The surface this binder covers is a long, mostly helical face of a protein annotated as ribosomal protein S23 from Ignavibacteriales. Aliphatic side chains line its middle, a tyrosine-bearing loop lies at one end, and aromatic rings mingle with aspartates at the other. The binder, a miniprotein of 93 residues, lays its first two helices along this face.

Target sequence: MEKQFSHEKLIIYQKSLDFVEFVENILSRVKDKLHVYEQIDKSSTSIPLNIAEGTGKYSIKDKNKYYDIARGSASESAACLDVLLRRKRITVEENKEGKDILIEIISMLVGLVRSKSERVYEDDENYGSDFNNYQNLKD

Starting binder: NEKLIEKARKLKALLEKIARSMKSLKLQIIAVLQFIEVVKEDAKDPNDKEAIKEVAQGQKDIKQLQKVLGKYAQLYKDVLKYYIKVLKAIAAQ

Predicted starting complex, target first:
Amino acid sequence: MEKQFSHEKLIIYQKSLDFVEFVENILSRVKDKLHVYEQIDKSSTSIPLNIAEGTGKYSIKDKNKYYDIARGSASESAACLDVLLRRKRITVEENKEGKDILIEIISMLVGLVRSKSERVYEDDENYGSDFNNYQNLKD
Amino acid sequence: NEKLIEKARKLKALLEKIARSMKSLKLQIIAVLQFIEVVKEDAKDPNDKEAIKEVAQGQKDIKQLQKVLGKYAQLYKDVLKYYIKVLKAIAAQ
């Protein structure tokens, strides 16, 4: 019977590896050296590694510590994509493609890390804002 | 007229925002569902009290996420219906 590490069963882990592959496709084609290449290489790699480490921890507090580090690394990677765009090493389309993957990863990490009370309040407030926007447009 | 065209643009932007919020909520539900399964599989036995507590909390989180998702689903339908009405009004001019 084949053994599988618990983190390998998580879609968020697989999505984070998809992002690593996305970054590799960019980095393999660049012909110069910029510090931001090393930064996105590190931050993109950090996402799956911290998901795996968090999943392997016994306590929920320790799990959340590493999931939050993964969330921070995803945010850093998005910033790196902006730097690459402004420095004209990637296209607007590539910036959007990478950010779309990162948004999915961050959404899943938010589901795992936020305290229950913060989540319920923020979700209800966001819905209320969108509902009010709609009501104002009807008037 | 320009007022109707601007309203249609704002309604379309709102539909897109609602769709993004719904996608995020669906992904959060998936993440919690899979996390619950990891907790169950990692439990040393069926009486692991910490695992039972974590699963119960995750199930409560899913129910709350599903409730907000349902509210958004209804809002999307209402906004879409009105958006189509505005588009028809523009076409009639």
């Amino acid at each position: 019977m084949e053994k599988q590490f618990s983190h390998e069963k998580l879609i968020i882990y697989q999505k984070s590896l998809d992002f690593v592959e996305f970054v590799e496709n960019i980095l393999s084609r660049v012909k110069d050296k910029l510090h931001v290449y090393e930064q996105i290489d590190k931050s993109s790699t950090s996402i799956p590694l911290n998901i795996a480490e968090g999943t392997g921890k016994y306590s929920i507090k320790d799990k959340n510590k590493y999931y939050d580090i993964a969330r921070g690394s995803a945010s850093e990677s998005a910033a790196c994509l902006d730097v690459l765009l402004r420095r004209k090493r990637i296209t607007v389309e590539e910036n959007k493609e990478g950010k779309d993957i990162l948004i999915e990863i961050i959404s899943m990490l938010v589901g795992l890390v936020r305290s229950k009370s913060e989540r319920v309040y923020e979700d209800d407030e966001n819905y209320g804002s969108d509902f009010n926007n709609y009501q104002n447009l009807k008037d | 007229n320009e007022k109707l065209i601007e309203k249609a643009r704002k309604l379309k932007a709102l539909l897109e925002k609602i769709a993004r919020s719904m996608k995020s909520l669906k992904l959060q539900i998936i993440a919690v569902l899979q996390f619950i399964e990891v907790v169950k599989e990692d439990a040393k036995d069926p009486n692991d009290k910490e695992a039972i507590k974590e699963v119960a909390q995750g199930q409560k989180d899913i129910k709350q996420l599903q409730k907000v998702l349902g509210k958004y689903a209804q809002l999307y339908k209402d906004v879409l219906k009105y958006y189509i009405k505005v588009l028809k009004a523009i076409a009639a001019q």

All structures and binding effects described here are computed, and none is measured. Residues named by letter and number, such as Y134, belong to the target, while binder residues are named by position. Each round is compared with the parent sequence, the best design up to that point.

Round 1 changes L to R at position 11 in helix 1, together with E to D at position 50, Q to H at position 64 and Y to L at position 82 in helix 2. Predicted affinity holds level. Arginine trades packing on Y134 and L137 for a hydrogen bond to the L137 backbone, and aspartate loses a faint contact with Y58. Histidine adds a hydrogen bond to D123, and the new leucine reaches L137. These exchanges may cancel, and the parent sequence stays.

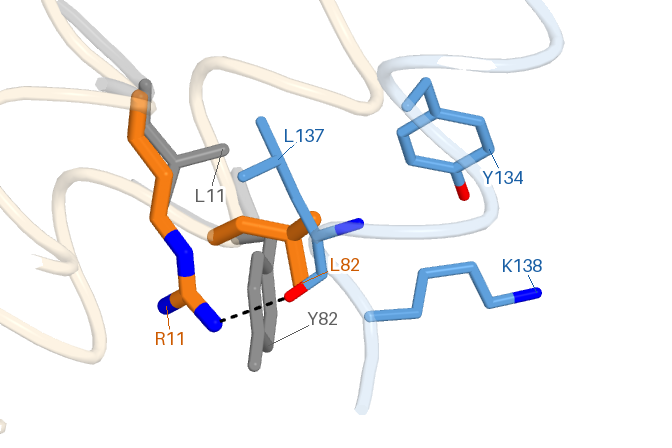
Y to L at position 82 and L to R at position 11 beside Y134, L137 and K138, with old side chains gray, new ones orange and target residues blue. In every panel, a dashed line is a polar contact in that particular model; the description keeps to bonds found in a majority of the models.

Round 2 changes I to L at position 30 in helix 1, with no appreciable predicted gain or loss. Isoleucine grazes I11 and M108, whereas leucine settles against I11. Moving the branch point apparently matters little, and the change is dropped.

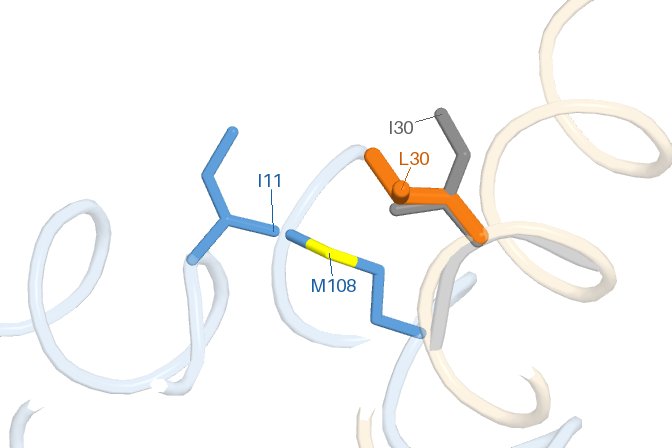
I to L at position 30, with I11 and M108.

In round 3, D to E at position 61 in helix 2 leaves predicted binding as it was. Either acid only brushes K116, so the extra length buys no salt bridge. Aspartate remains.

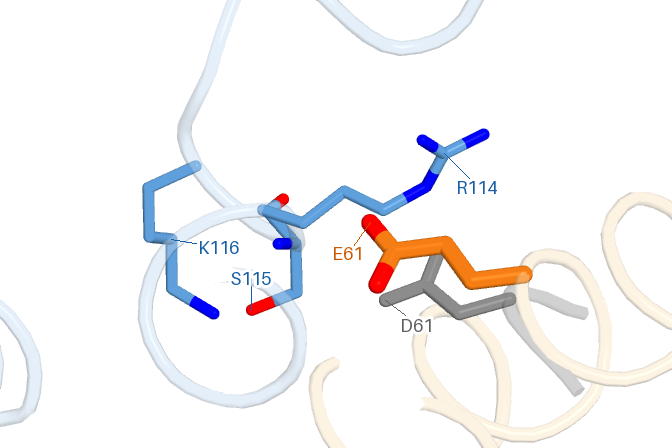
D to E at position 61, with R114, S115 and K116.

Round 4 changes K to L at position 23 in helix 1, and predicted affinity is steady. Lysine forms a salt bridge with E104, while leucine has no lasting partner. Lysine stays, though the ion pair seems to contribute little, as is common where water competes for both charges.

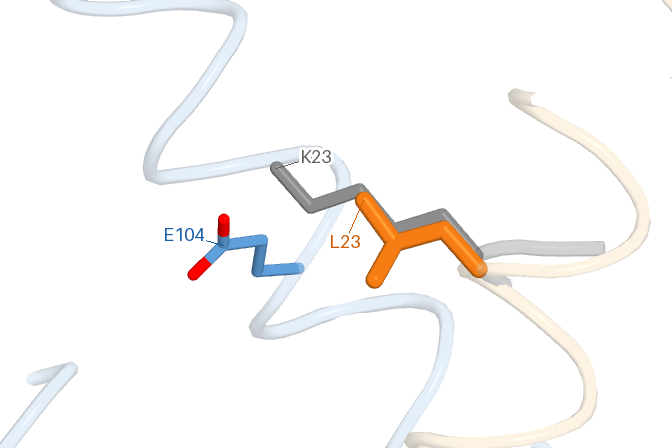
K to L at position 23, with E104.

Round 5 combines A to L at position 31 and V to F at position 32 in helix 1 with E to Q at position 54 and Y to F at position 72 in helix 2. Predicted binding is comparable. Leucine extends from M108 and L112 to L10, I11 and I12, position 32 adds L112 to its G111 contact, and glutamine hydrogen-bonds to the Y58 backbone. Without its hydroxyl, however, position 72 loses hydrogen bonds to N126, Y127 and D130. Gains may offset losses, and none of the changes is kept.

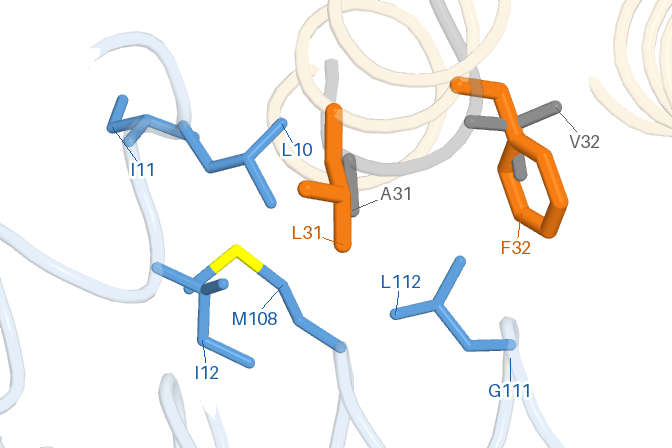
A to L at position 31 and V to F at position 32, with L10, I11, I12, M108, G111 and L112.

Round 6 isolates A to L at position 31, and predicted affinity hardly moves. Leucine again reaches L10, I11 and I12, but nearby position 27 slips off E104 and S107 toward K15. The larger side chain may simply redistribute packing, and alanine stays.

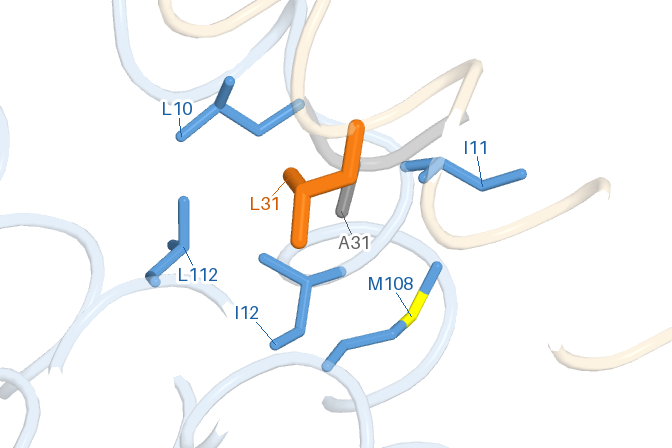
A to L at position 31, with L10, I11, I12, M108 and L112.

Round 7 changes K to Y at position 7, early in helix 1, without altering predicted binding. Lysine's hydrogen bond to the L137 backbone disappears, and tyrosine finds no stable contact. This peripheral bond looks dispensable, but the parent sequence stands.

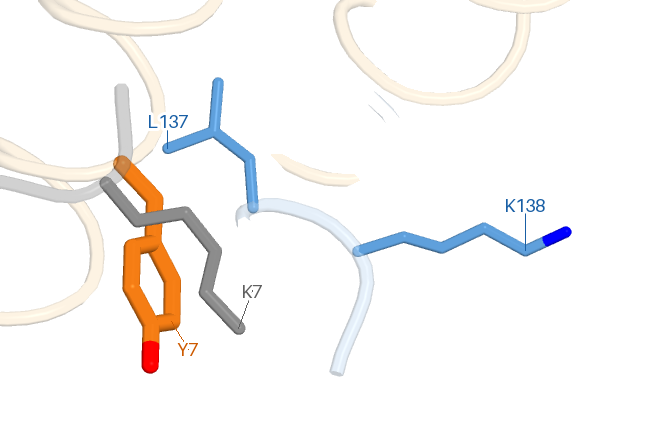
K to Y at position 7, with L137 and K138.

With I to V at position 30 in round 8, predicted affinity is essentially unchanged. The shorter valine skims I11 and no longer reaches M108. Isoleucine stays at a position that seems indifferent among these aliphatic residues.

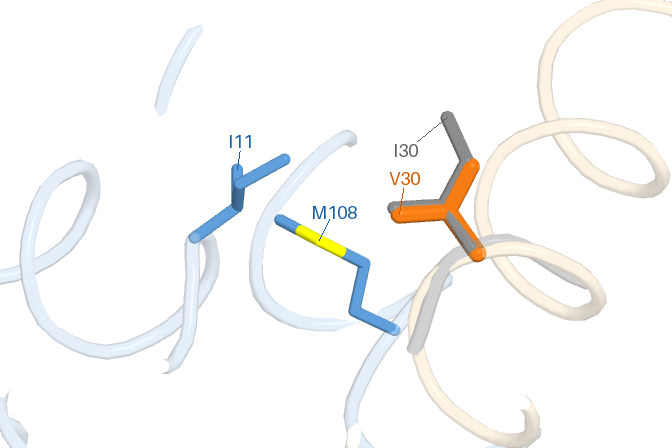
I to V at position 30, with I11 and M108.

Round 9 changes D to M at position 48, in the loop between the two helices, and predicted binding is similar. Aspartate lightly touches Y58, whereas the flexible, nonpolar methionine settles on nothing. It is not adopted.

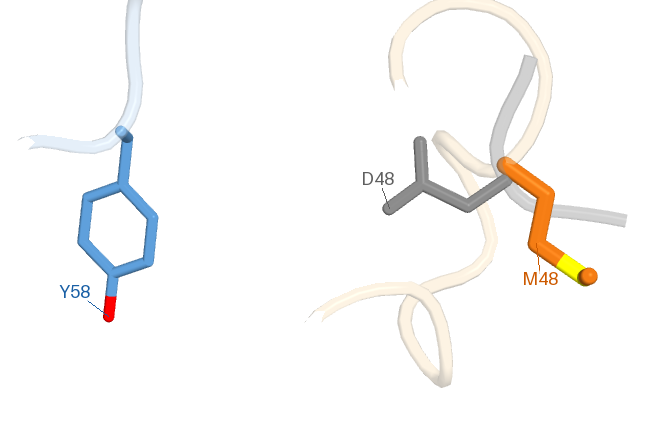
D to M at position 48, with Y58.

Round 10 changes L to I at position 11, K to R at position 17 and L to F at position 25 in helix 1, plus Q to N at position 57 in helix 2. Predicted affinity stays level. Isoleucine loses Y134 and most of its hold on L137, while arginine preserves the salt bridge with D130. Phenylalanine and asparagine firm up glancing contacts with D123 and K116, respectively, perhaps compensating. The set is left behind.

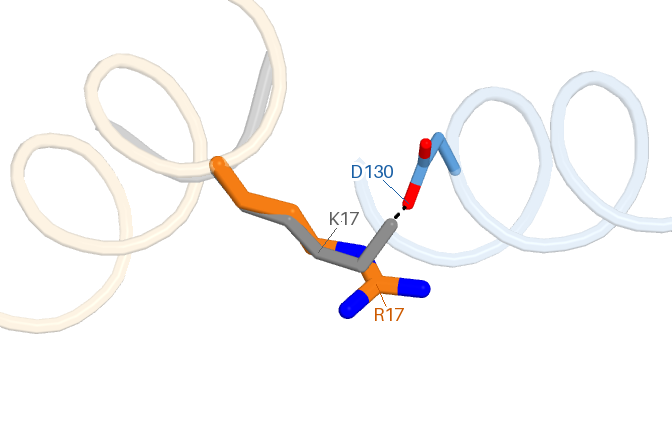
K to R at position 17, with D130.

Round 11 changes L to K at position 14, K to H at position 17 and Q to W at position 28 in helix 1, and K to F at position 71 in helix 2. Predicted affinity falls. Leucine's packing on D130, N133 and Y134 dwindles to a light touch of lysine on N133. The salt bridges from position 17 to D130 and from position 71 to D124 vanish, although histidine hydrogen-bonds to D130.

Tryptophan adds V110 and phenylalanine spreads over Y127, F131 and Y134, but the binder shifts and helix 1 lets go of L137. Placing a charge at the well-packed position 14 is a plausible cause, though no change is tested separately. All are discarded.

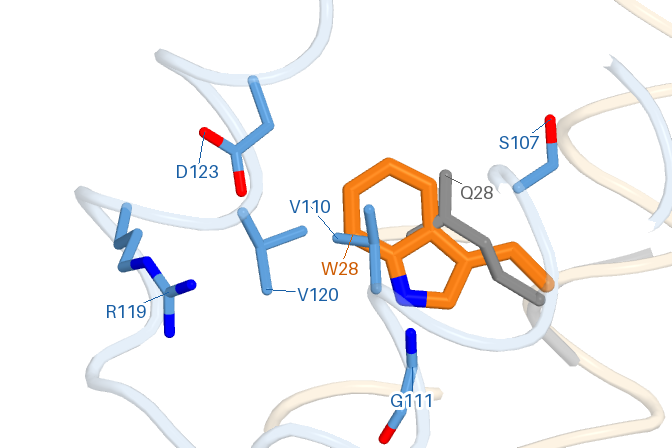
Q to W at position 28, with S107, V110, G111, R119, V120 and D123.

In round 12, L to M at position 27 in helix 1 makes little difference to predicted binding. Methionine keeps E104 and M108 and exchanges S107 for K15. A nonpolar side chain of similar size seems to serve equally well, and leucine remains.

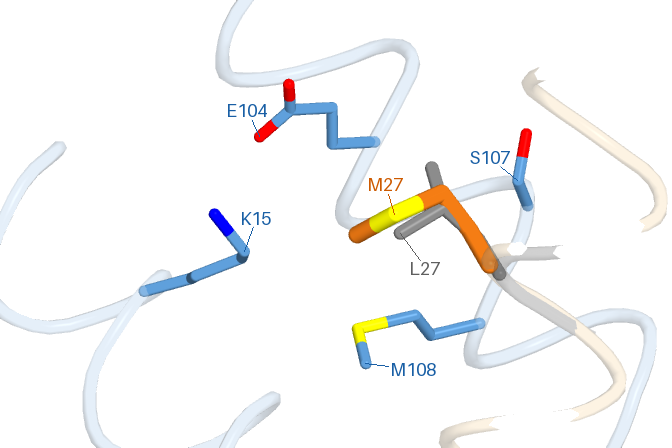
L to M at position 27, with K15, E104, S107 and M108.

Round 13 changes V to A at position 32 and E to K at position 41 in helix 1, with E to K at position 54 and Q to R at position 57 in helix 2. Predicted affinity neither rises nor falls appreciably. Alanine loosens on G111, and charge reversal at position 41 removes the salt bridge with K9. Position 54 still packs on I60, while arginine leaves the edge of K116 for S115. New contacts elsewhere, including a salt bridge from position 42 to K63, may compensate. The parent sequence is retained.

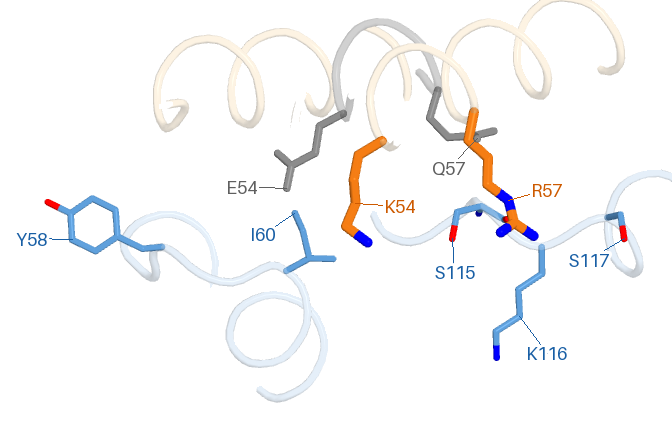
E to K at position 54 and Q to R at position 57, with Y58, I60, S115, K116 and S117.

Round 14 changes L to N at position 27 and F to W at position 35 in helix 1, D to T at position 48 in the loop, and L to F at position 75 in helix 2. The result is a large predicted loss. Asparagine gives up E104 and sets a polar amide against M108, tryptophan keeps I60, K63 and L112 but loses Y67, and threonine leaves Y58. Position 75 retains its partners, including Y127, F131 and Y134.

Poorer nonpolar packing or crowding by larger rings could be responsible, but the contacts do not account for so large a drop. The set is rejected.

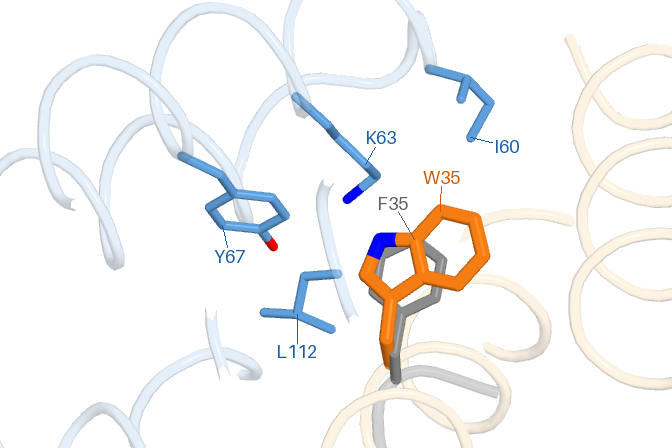
F to W at position 35, with I60, K63, Y67 and L112.

Round 15 changes E to Q at position 54 in helix 2 on its own, and predicted affinity rises. Glutamate packs on I60; glutamine keeps this, adds K63 and hydrogen-bonds to the Y58 backbone. An amide can donate to a backbone carbonyl, which a charged carboxylate cannot. Positions 48 and 50 also close onto Y58, S59 and I60, suggesting that this whole end seats better. The same change brings no net gain in round 5, where its companions may mask it. This design becomes the parent sequence.

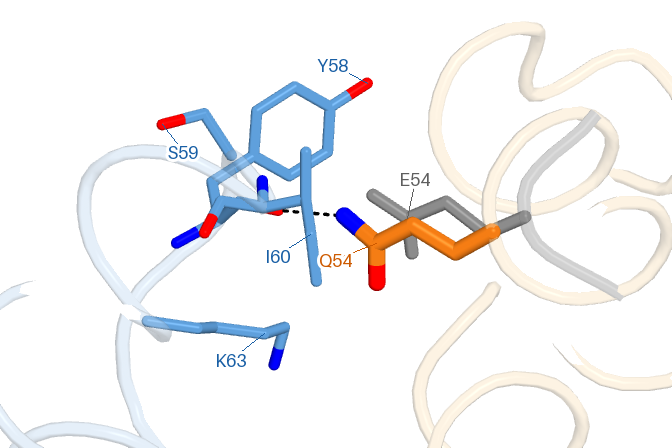
E to Q at position 54, with Y58, S59, I60 and K63.

Round 16 changes L to R at position 25 in helix 1, and predicted binding matches that of the new parent sequence. A faint contact with D123 becomes a salt bridge, whose benefit may be spent on stripping water from the charges. Leucine stays.

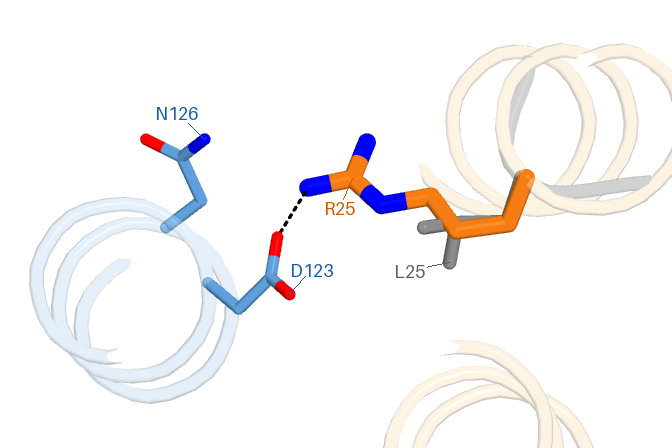
L to R at position 25, with D123 and N126.

Round 17 changes K to S at position 7 and F to Q at position 35 in helix 1, with Q to H at position 64 and K to R at position 67 in helix 2. Predicted binding is stronger. Phenylalanine packs on K63 and L112, whereas glutamine keeps L112 and hydrogen-bonds to Y67. Histidine keeps V120 and adds a hydrogen bond to D123. Serine gives up the bond to L137, and neither residue at position 67 holds the target.

The new hydrogen bonds may explain the gain, but no change is isolated, and the same histidine appears in round 1 without a net benefit. All four changes are carried forward.

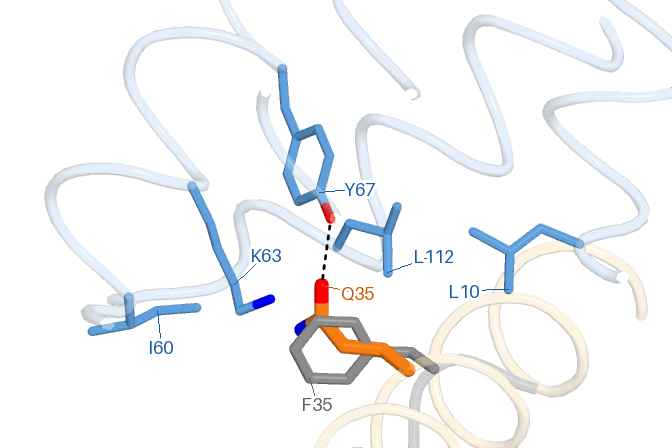
F to Q at position 35, with L10, I60, K63, Y67 and L112.

The best design overall unites rounds 15 and 17. Its modelled interface is confident, and its predicted binding is far stronger than that of the starting binder.

Final binder: NEKLIESARKLKALLEKIARSMKSLKLQIIAVLQQIEVVKEDAKDPNDKEAIKQVAQGQKDIKHLQRVLGKYAQLYKDVLKYYIKVLKAIAAQ

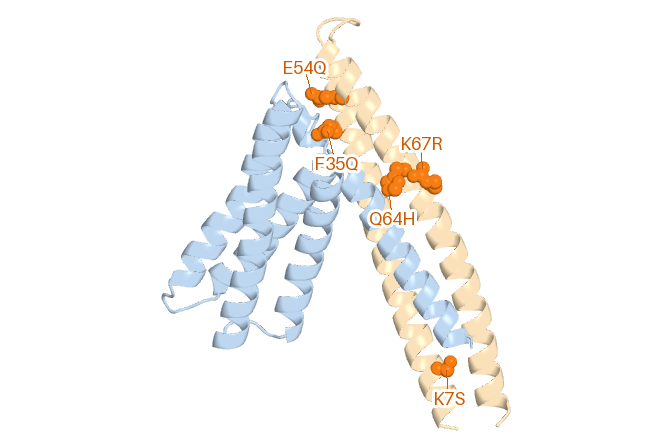
The final complex, with the target pale blue, the binder pale orange and side chains that differ from the start as orange spheres.

For this target, the predictions favor nonpolar packing edged by hydrogen bonds. Leucine or methionine at position 27 and alanine or leucine at position 31 cover M108. Leucines at positions 14 and 75, with tyrosine at position 72, meet the region from Y127 to Y134. Glutamine at position 54, bonding to the Y58 backbone, has the clearest individual support. Glutamine at position 35 facing Y67 and histidine at position 64 facing D123 are favored as part of a group.

Extra bulk at position 31 or an added salt bridge at position 25 brings no predicted gain. The changes to avoid are known only from combinations with weaker predicted binding. The likeliest suspects are a charge at position 14, a polar residue at position 27, and larger rings at positions 28, 35, 71 and 75.